# Fitting a minibinder to a Kineococcus anti-anti-sigma factor

How does a small protein grip a surface that is part oily and part charged? The site on this anti-anti-sigma factor from Kineococcus is mostly helical, with alanines, valines and leucines lying among arginines and aspartates. A binder has to cover the nonpolar parts without stranding polar groups away from water.

Target sequence: MSTPSPEPSSPRSPDLREDRPDGLVTVERDGDRVLVHLSGEIDDELRLDLDEAAARVGTLLRSRPRAGGDAVHVEATGVSFMDSAGAAFLARLAVLARPARVSVAPSRTVAFLLDVTALADVLDVTGDVIEDVTGDVTDPDGRAGF

Starting binder, 88 residues: SQEFKQALFKGFEEEYNIMVKPLNPKDKKRFLELKERFKRLVNNPKVSINRLKAFLDAFGYIYALKVGGDEKAPYKFVERVFEKARAQ

Predicted structure:
């Protein structure tokens, strides 16, 4: 049995190799709240990092119980793509923070996803005009959602 | 396929009918609005399966927040919906 494995005839020379997505999740304490930063492409390839981040958020929240307000802030203005993995992550943070709330500063693509899923029911979304992006023929899922 | 999307809706509706029974009237009204939203997404040919899964994940967590469920219950809900859809 022989399987030819042709390589591309010419790799790009100044190559900005993107063999890994730009997806990034970080967690830090910001005073009395937990700050989660999301940037780049948030999809299933980031799942292990997202799971680790959720665990860290849970640990940080338990070490300093709080009264009221937003216990977690998600800074997501730098997110260029988000699929069901990202939606599940944001929703999980809301469960972990209960009864405190989670705020999210979304990018346009995150705002679209929050609208489609109705996650604004359980997240405090900063910035708005989510409905202005509905019905766009360019569905972010079409790029990587399978 | 659009057929699979309809199967997802049917599986979701079976789970939904059980899940909403113990809710108070205000919450039943909101969850009915979410069901109608899912129905519209299912019937929209531009909505991918990944988007429908995102909705189902969110729905599971929104429900868990309402009834005080743990963070793992949404996984089982989504699994049951997909299993029912595949069985059709």
């Amino acid at each position: 049995m022989s399987t030819p494995s042709p390589e591309p005839s010419s790799p790009r020379s100044p190559d900005l190799r993107e063999d890994r997505p730009d997806g990034l999740v970080t967690v830090e304490r910001d005073g009395d709240r937990v700050l989660v930063h999301l940037s780049g492409e948030i999809d299933d390839e980031l799942r292990l990092d997202l799971d680790e981040a959720a665990a860290r958020v849970g640990t940080l929240l338990r070490s300093r119980p709080r009264a009221g307000g937003d216990a977690v802030h998600v800074e997501a203005t730098g997110v260029s793509f988000m699929d069901s993995a990202g939606a599940a992550f944001l929703a999980r943070l809301a469960v972990l923070a209960r009864p405190a709330r989670v705020s999210v500063a979304p990018s346009r693509t995150v705002a679209f996803l929050l609208d489609v899923t109705a996650l604004a029911d359980v997240l405090d979304v900063t910035g708005d005009v989510i409905e202005d992006v509905t019905g766009d023929v360019t569905d972010p899922d079409g790029r990587a959602g399978f | 396929s659009q057929e699979f999307k309809q199967a997802l809706f049917k599986g979701f509706e079976e789970e939904y009918n059980i899940m909403v029974k113990p809710l108070n009237p205000k919450d039943k009204k909101r969850f009915l609005e979410l069901k109608e939203r899912f129905k519209r997404l299912v019937n929209n040919p531009k909505v991918s399966i990944n988007r429908l899964k995102a909705f189902l994940d969110a729905f599971g967590y929104i429900y868990a927040l309402k009834v005080g469920g743990d963070e793992k219950a949404p996984y089982k809900f989504v699994e049951r919906v997909f299993e029912k859809a595949r069985a059709q």

The binder meets the site mainly through its third helix, with help from its second. All structures and outcomes here are computational predictions, and none comes from an assay. Each trial makes one mutation in the current lead, which at first is the starting design.

## A64V

What happens when binder position 64 gains a branch? A64 contacts the target's R98 through a backbone hydrogen bond. Valine is predicted to strengthen binding, and A64V becomes the current lead. It keeps that bond and adds contact with the target's V95, although binder G69 loses its own backbone bond to R98. The extra nonpolar packing probably explains the gain.

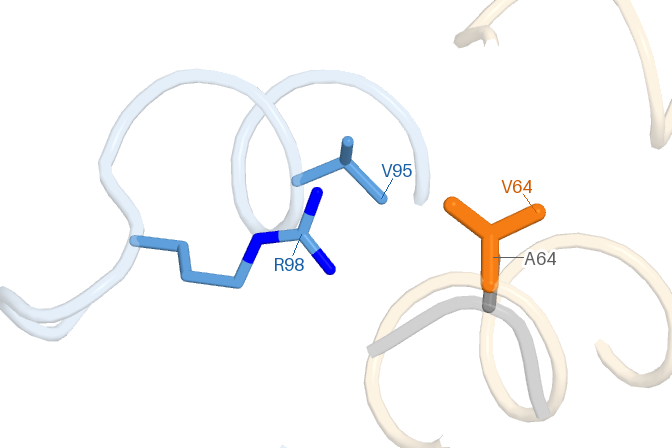
A64V beside target V95 and R98, with the old side chain gray, the new one orange and target residues blue. Each close-up shows one of several predicted models, with close polar atoms joined by dashes; a bond that most other predictions lack is treated as absent in the text.

## V64Y

How does an aromatic ring fare here? V64 touches the target's V95 and bonds to R98. Tyrosine is computed to be strongly unfavorable. It still reaches V95, but the hydrogen bond disappears, as does the contact between binder I62 and target V122. The ring may be too bulky to let the helix settle.

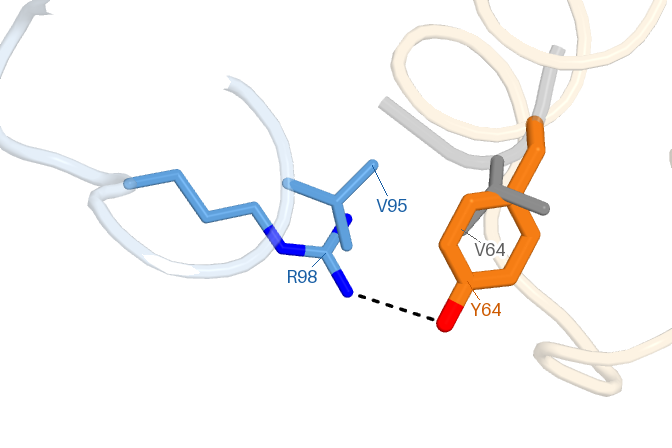
V64Y with target V95 and R98.

## V64S

And a small polar side chain? Serine replaces the valine that sits against the target's V95 and R98. This design scores far below the current lead, and no reliable binding arrangement emerges. Since the similarly small alanine is tolerated, the hydroxyl or serine's weaker helix preference may be responsible.

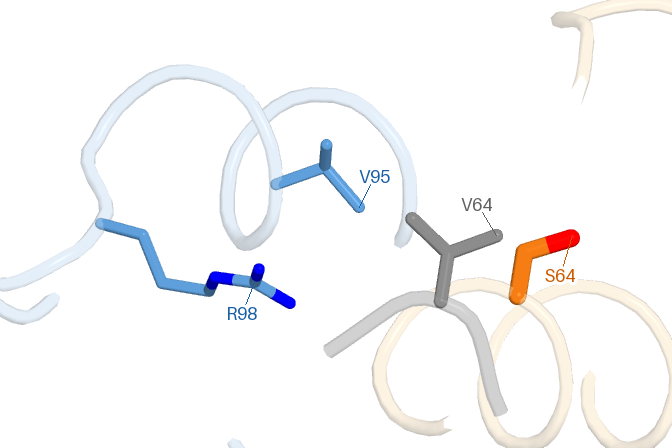
V64S with target V95 and R98.

## K53R

Does it matter which positive residue occupies binder position 53? K53 rests against the target's S84. Arginine is predicted to weaken binding. It also touches S84, so the contacts leave the difference unexplained.

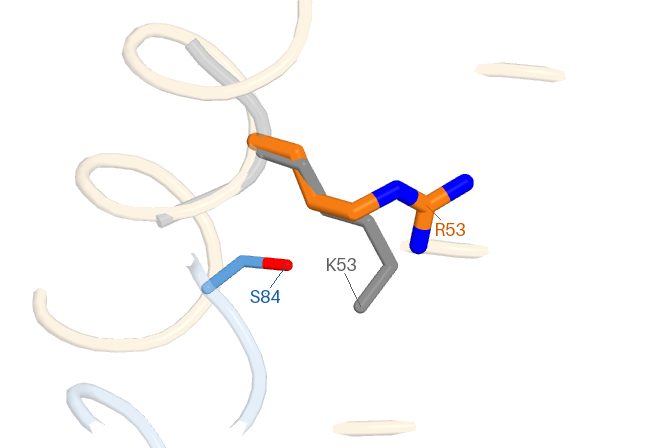
K53R with target S84.

## K53E

What about reversing the charge? Glutamate takes over from the lysine beside the target's S84. The result scores below the current lead, again with that contact intact. Both charges have now fared worse than lysine, so charge alone cannot account for the preference.

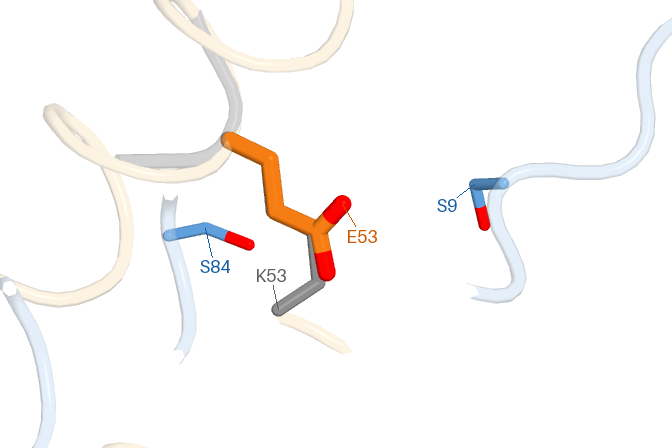
K53E with target S9 and S84, the old binder overlaid on the new pose.

## Y61I

How does a branched side chain compare with a ring at binder position 61? In the current lead, Y61 lies across the target's A88, A91, R92 and V95. Isoleucine is predicted to destabilize the complex severely, and the binder's placement becomes uncertain. A shorter, branched group probably cannot span this patch as a flat ring does.

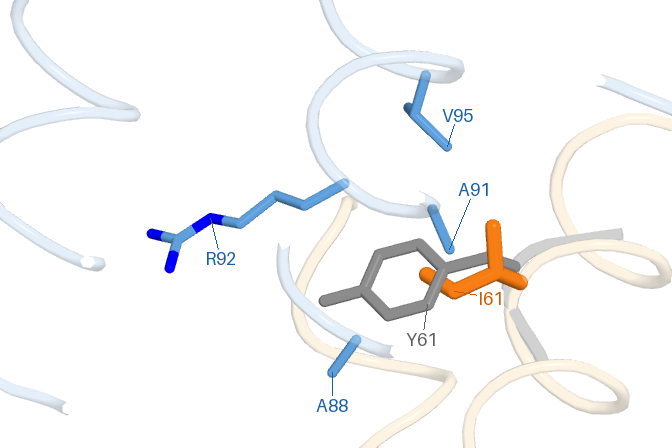
Y61I with target A88, A91, R92 and V95.

## Y61F

What does the tyrosine's hydroxyl contribute? Phenylalanine removes only that group from the ring covering the target's A88, A91, R92 and V95. The mutation is computed to be favorable and joins A64V in the current lead. The ring keeps the same partners, which suggests that this largely nonpolar patch is better covered without a hydroxyl that needs water or a hydrogen bond.

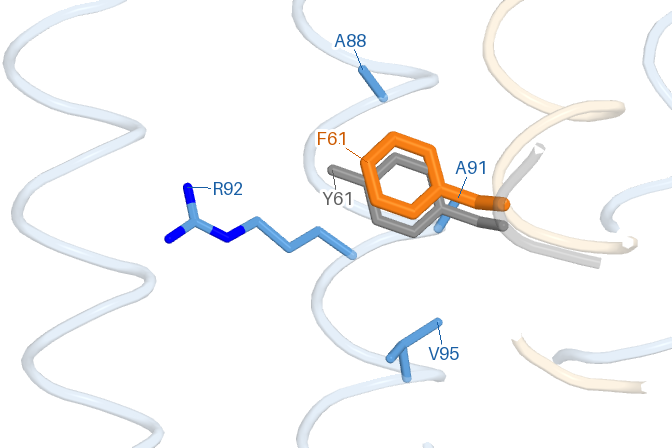
Y61F with target A88, A91, R92 and V95.

## F61N

What does a small amide do in the same place? Asparagine replaces the ring over the target's A88, A91, R92 and V95. It is predicted to weaken binding greatly. The binder adopts a different pose, with N61 touching only A91. Together, the variants at 61 point to a need for a broad aromatic surface.

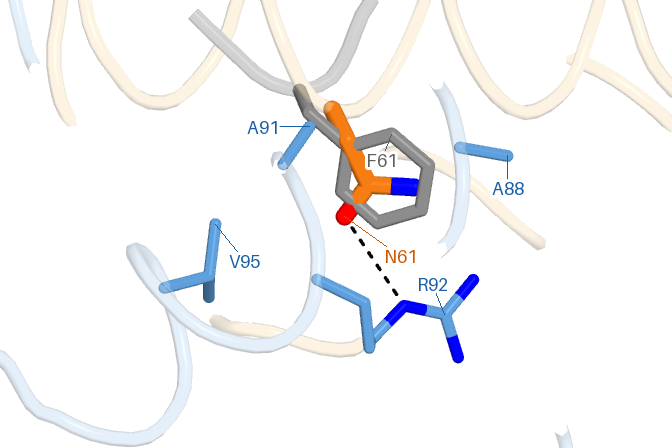
F61N with target A88, A91, R92 and V95.

## A54L

How does a larger hydrophobe fare at binder position 54? A54 sits against the target's S84. Leucine scores far below it. The binder shifts, and L54 meets the target's D44 and R47 instead. Binder R37, L41 and N50 lose contacts with target D115, V116 and D83, respectively. Some new contacts form, but binder D27 also approaches the like-charged target D121. There seems to be too little room for leucine in the original pose.

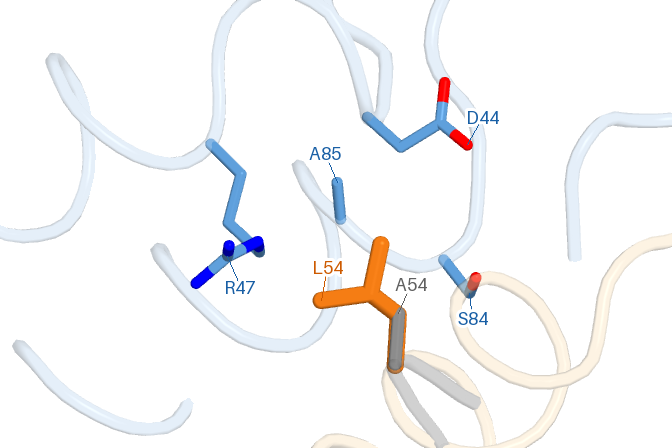
A54L with target D44, R47, S84 and A85, the old binder overlaid on the new pose.

## A58P

What does proline do within the third helix? Binder A58 nestles against the target's T117 and L119. The mutation is computed to be highly unfavorable, and the model cannot place the binder with confidence. Proline lacks the backbone NH that helical hydrogen bonding requires, so it likely distorts the main binding helix.

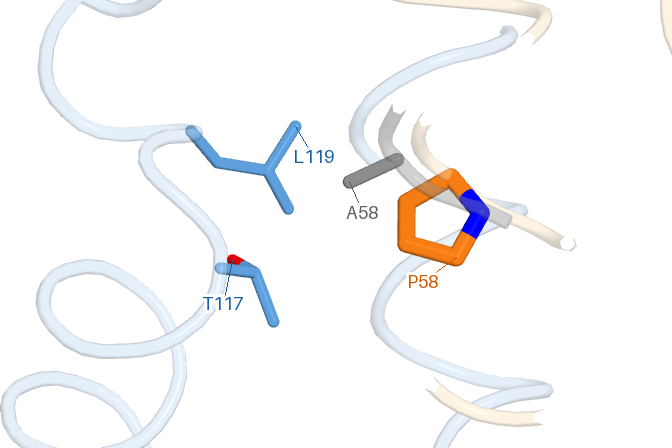
A58P with target T117 and L119.

## I62F

How does a ring behave at binder position 62? I62 fits against the target's A118, L119 and V122. Phenylalanine is predicted to destabilize the complex substantially. It touches A91, T117 and L119 in a shifted pose, while binder N50 lets go of target D83 and S84, and binder R51 of target F112. The ring apparently fits only by displacing the helix.

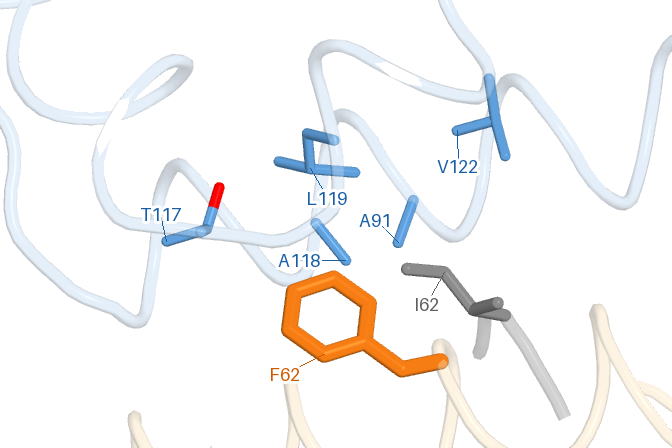
I62F with target A91, T117, A118, L119 and V122.

## N50Y

What comes of trading an amide for a ring? Binder N50 touches the target's D83 and hydrogen-bonds to the backbone of S84. With tyrosine, the design scores far below the current lead. Y50 only grazes S84, and the bond is gone. The compact amide probably supplies a geometry that tyrosine cannot match.

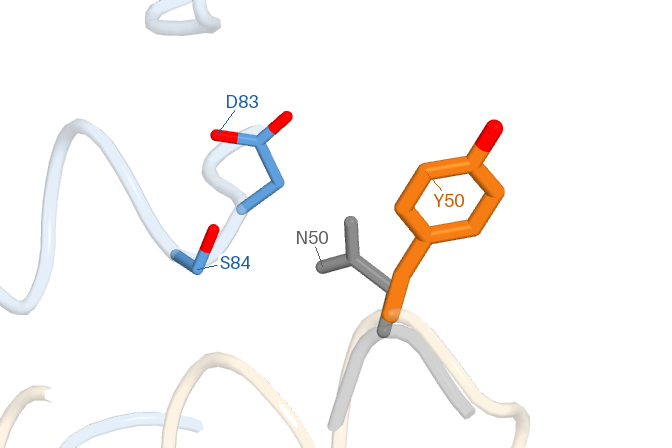
N50Y with target D83 and S84.

## L65E

How does an acid fare near the target's R98? Binder L65 contacts that arginine along with A94, V95 and V122. Glutamate is predicted to weaken binding sharply. It makes a backbone hydrogen bond with R98 and still touches V122, but loses A94 and V95 and forms no salt bridge. A charge is likely costly among these nonpolar neighbors.

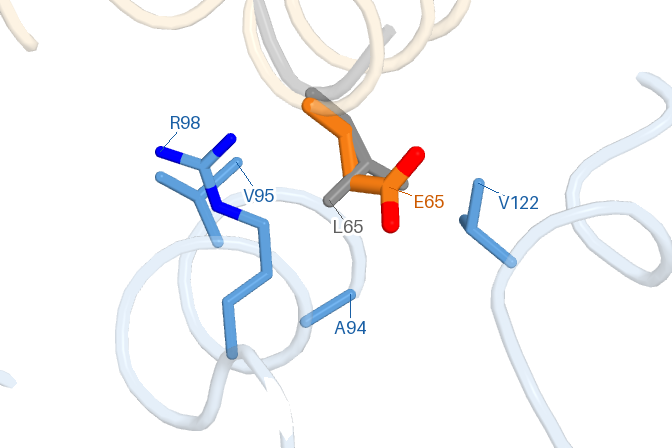
L65E with target A94, V95, R98 and V122.

## A54T

What does threonine do at binder position 54? It adds a methyl and a hydroxyl to the alanine facing the target's S84. This is computed to be very unfavorable. T54 still touches S84, but the pose moves, separating binder L41 from target V116 and binder N50 from target D83 and S84. As with leucine, crowding is the likely cause.

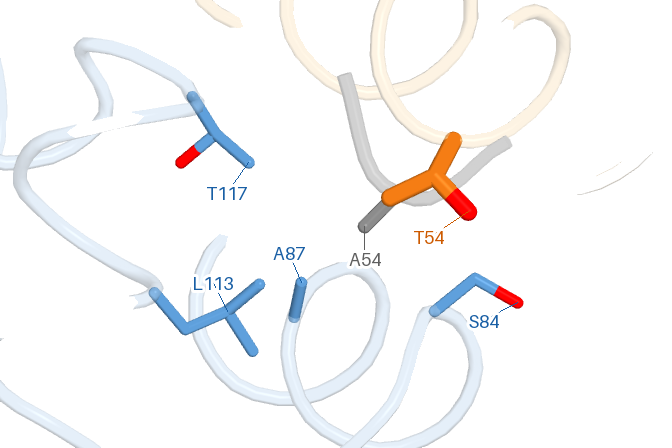
A54T with target S84, A87, L113 and T117.

## L65V

What happens when binder position 65 is shortened but stays nonpolar? L65 lies among the target's A94, V95, R98 and V122. Valine scores below the current lead. It keeps those neighbors, and binder R51 gains target F146, but binder N50 loses its contact with target D83 and its bond to S84. That distant loss may matter more than the local fit.

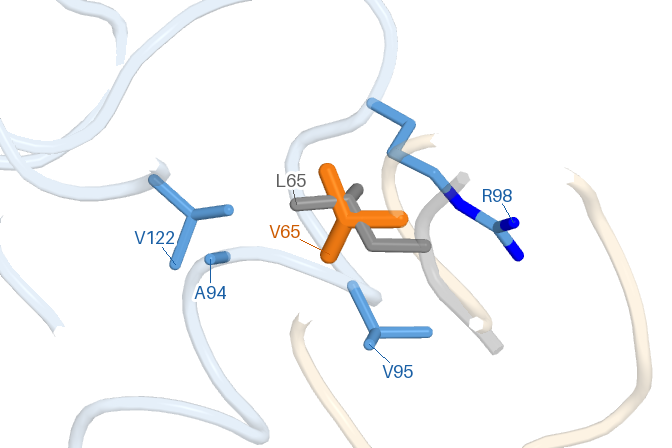
L65V with target A94, V95, R98 and V122.

## D57Y

How does a ring compare with an acid at binder position 57? D57 touches the target's A88. Tyrosine is predicted to stabilize the complex, so the current lead now carries D57Y/Y61F/A64V. Y57 covers both S84 and A88. Binder N50 gains another hydrogen bond to S84, and binder R37 reaches target A118. A ring probably suits these small, uncharged residues better than a carboxylate does.

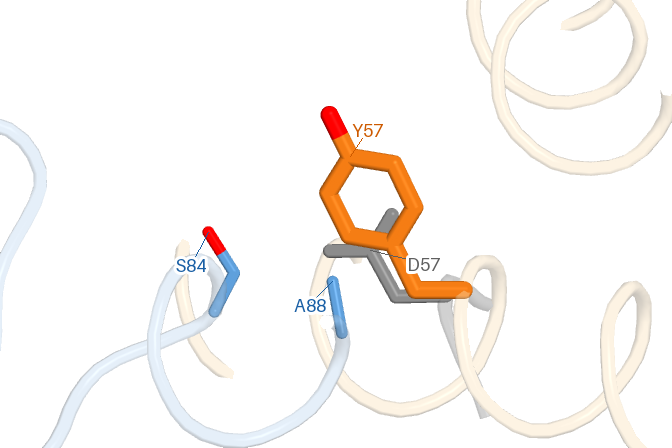
D57Y with target S84 and A88.

## L65V with Y57 present

How does valine at 65 behave in this new background? Binder L65 again starts against the target's A94, V95, R98 and V122. Predicted binding is essentially unchanged, and the current lead keeps leucine. V65 retains the same partners. Binder R30 gains a salt bridge to target D121, which binder I62 also touches, while binder R37 loses target A118. This time N50 keeps its contacts, which may be why the earlier penalty disappears.

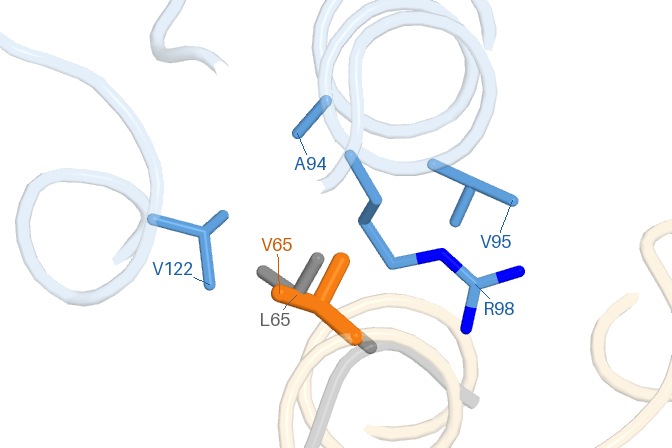
L65V in the Y57 background, with target A94, V95, R98 and V122.

## R51L

What is the charge at binder position 51 worth? R51 touches the target's V116 and forms a salt bridge with D139. Leucine scores about level with the current lead and is not carried forward. It keeps V116 and gives up the bridge, suggesting that this charge pair adds little overall.

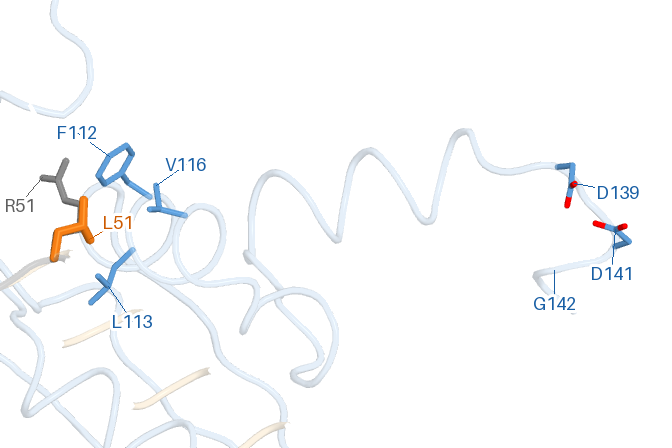
R51L with target F112, L113, V116, D139, D141 and G142.

## What this target wants

The best design is D57Y/Y61F/A64V, which is predicted to bind far more strongly than the starting design and has a confidently modelled interface.

Final sequence: SQEFKQALFKGFEEEYNIMVKPLNPKDKKRFLELKERFKRLVNNPKVSINRLKAFLYAFGFIYVLKVGGDEKAPYKFVERVFEKARAQ

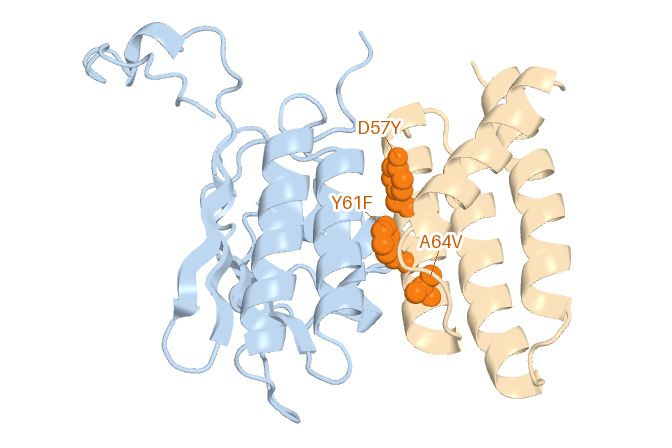
The whole final complex, with the target pale blue, the binder pale orange and the side chains of D57Y/Y61F/A64V as orange spheres.

The predictions favor an unbroken third helix with a mostly nonpolar face. Aromatic rings suit binder positions 57 and 61: tyrosine over the target's S84 and A88, and phenylalanine across A88, A91, R92 and V95. Moderately sized aliphatic residues suit the stretch near the target's V95 and V122, with isoleucine at 62, valine at 64 and leucine at 65, where valine is tolerated alongside Y57.

Around the target's S84, the predictions favor asparagine at binder position 50 for hydrogen bonding, lysine at 53 and alanine at the apparently tight position 54. Position 51 accepts arginine or leucine against the target's V116.

They disfavor extra bulk at 54, proline in place of A58, rings at 50, 62 or 64, and loss of the ring at 61. They also disfavor serine at 64 and glutamate at 65, where the target seems to prefer hydrocarbon despite its nearby arginine.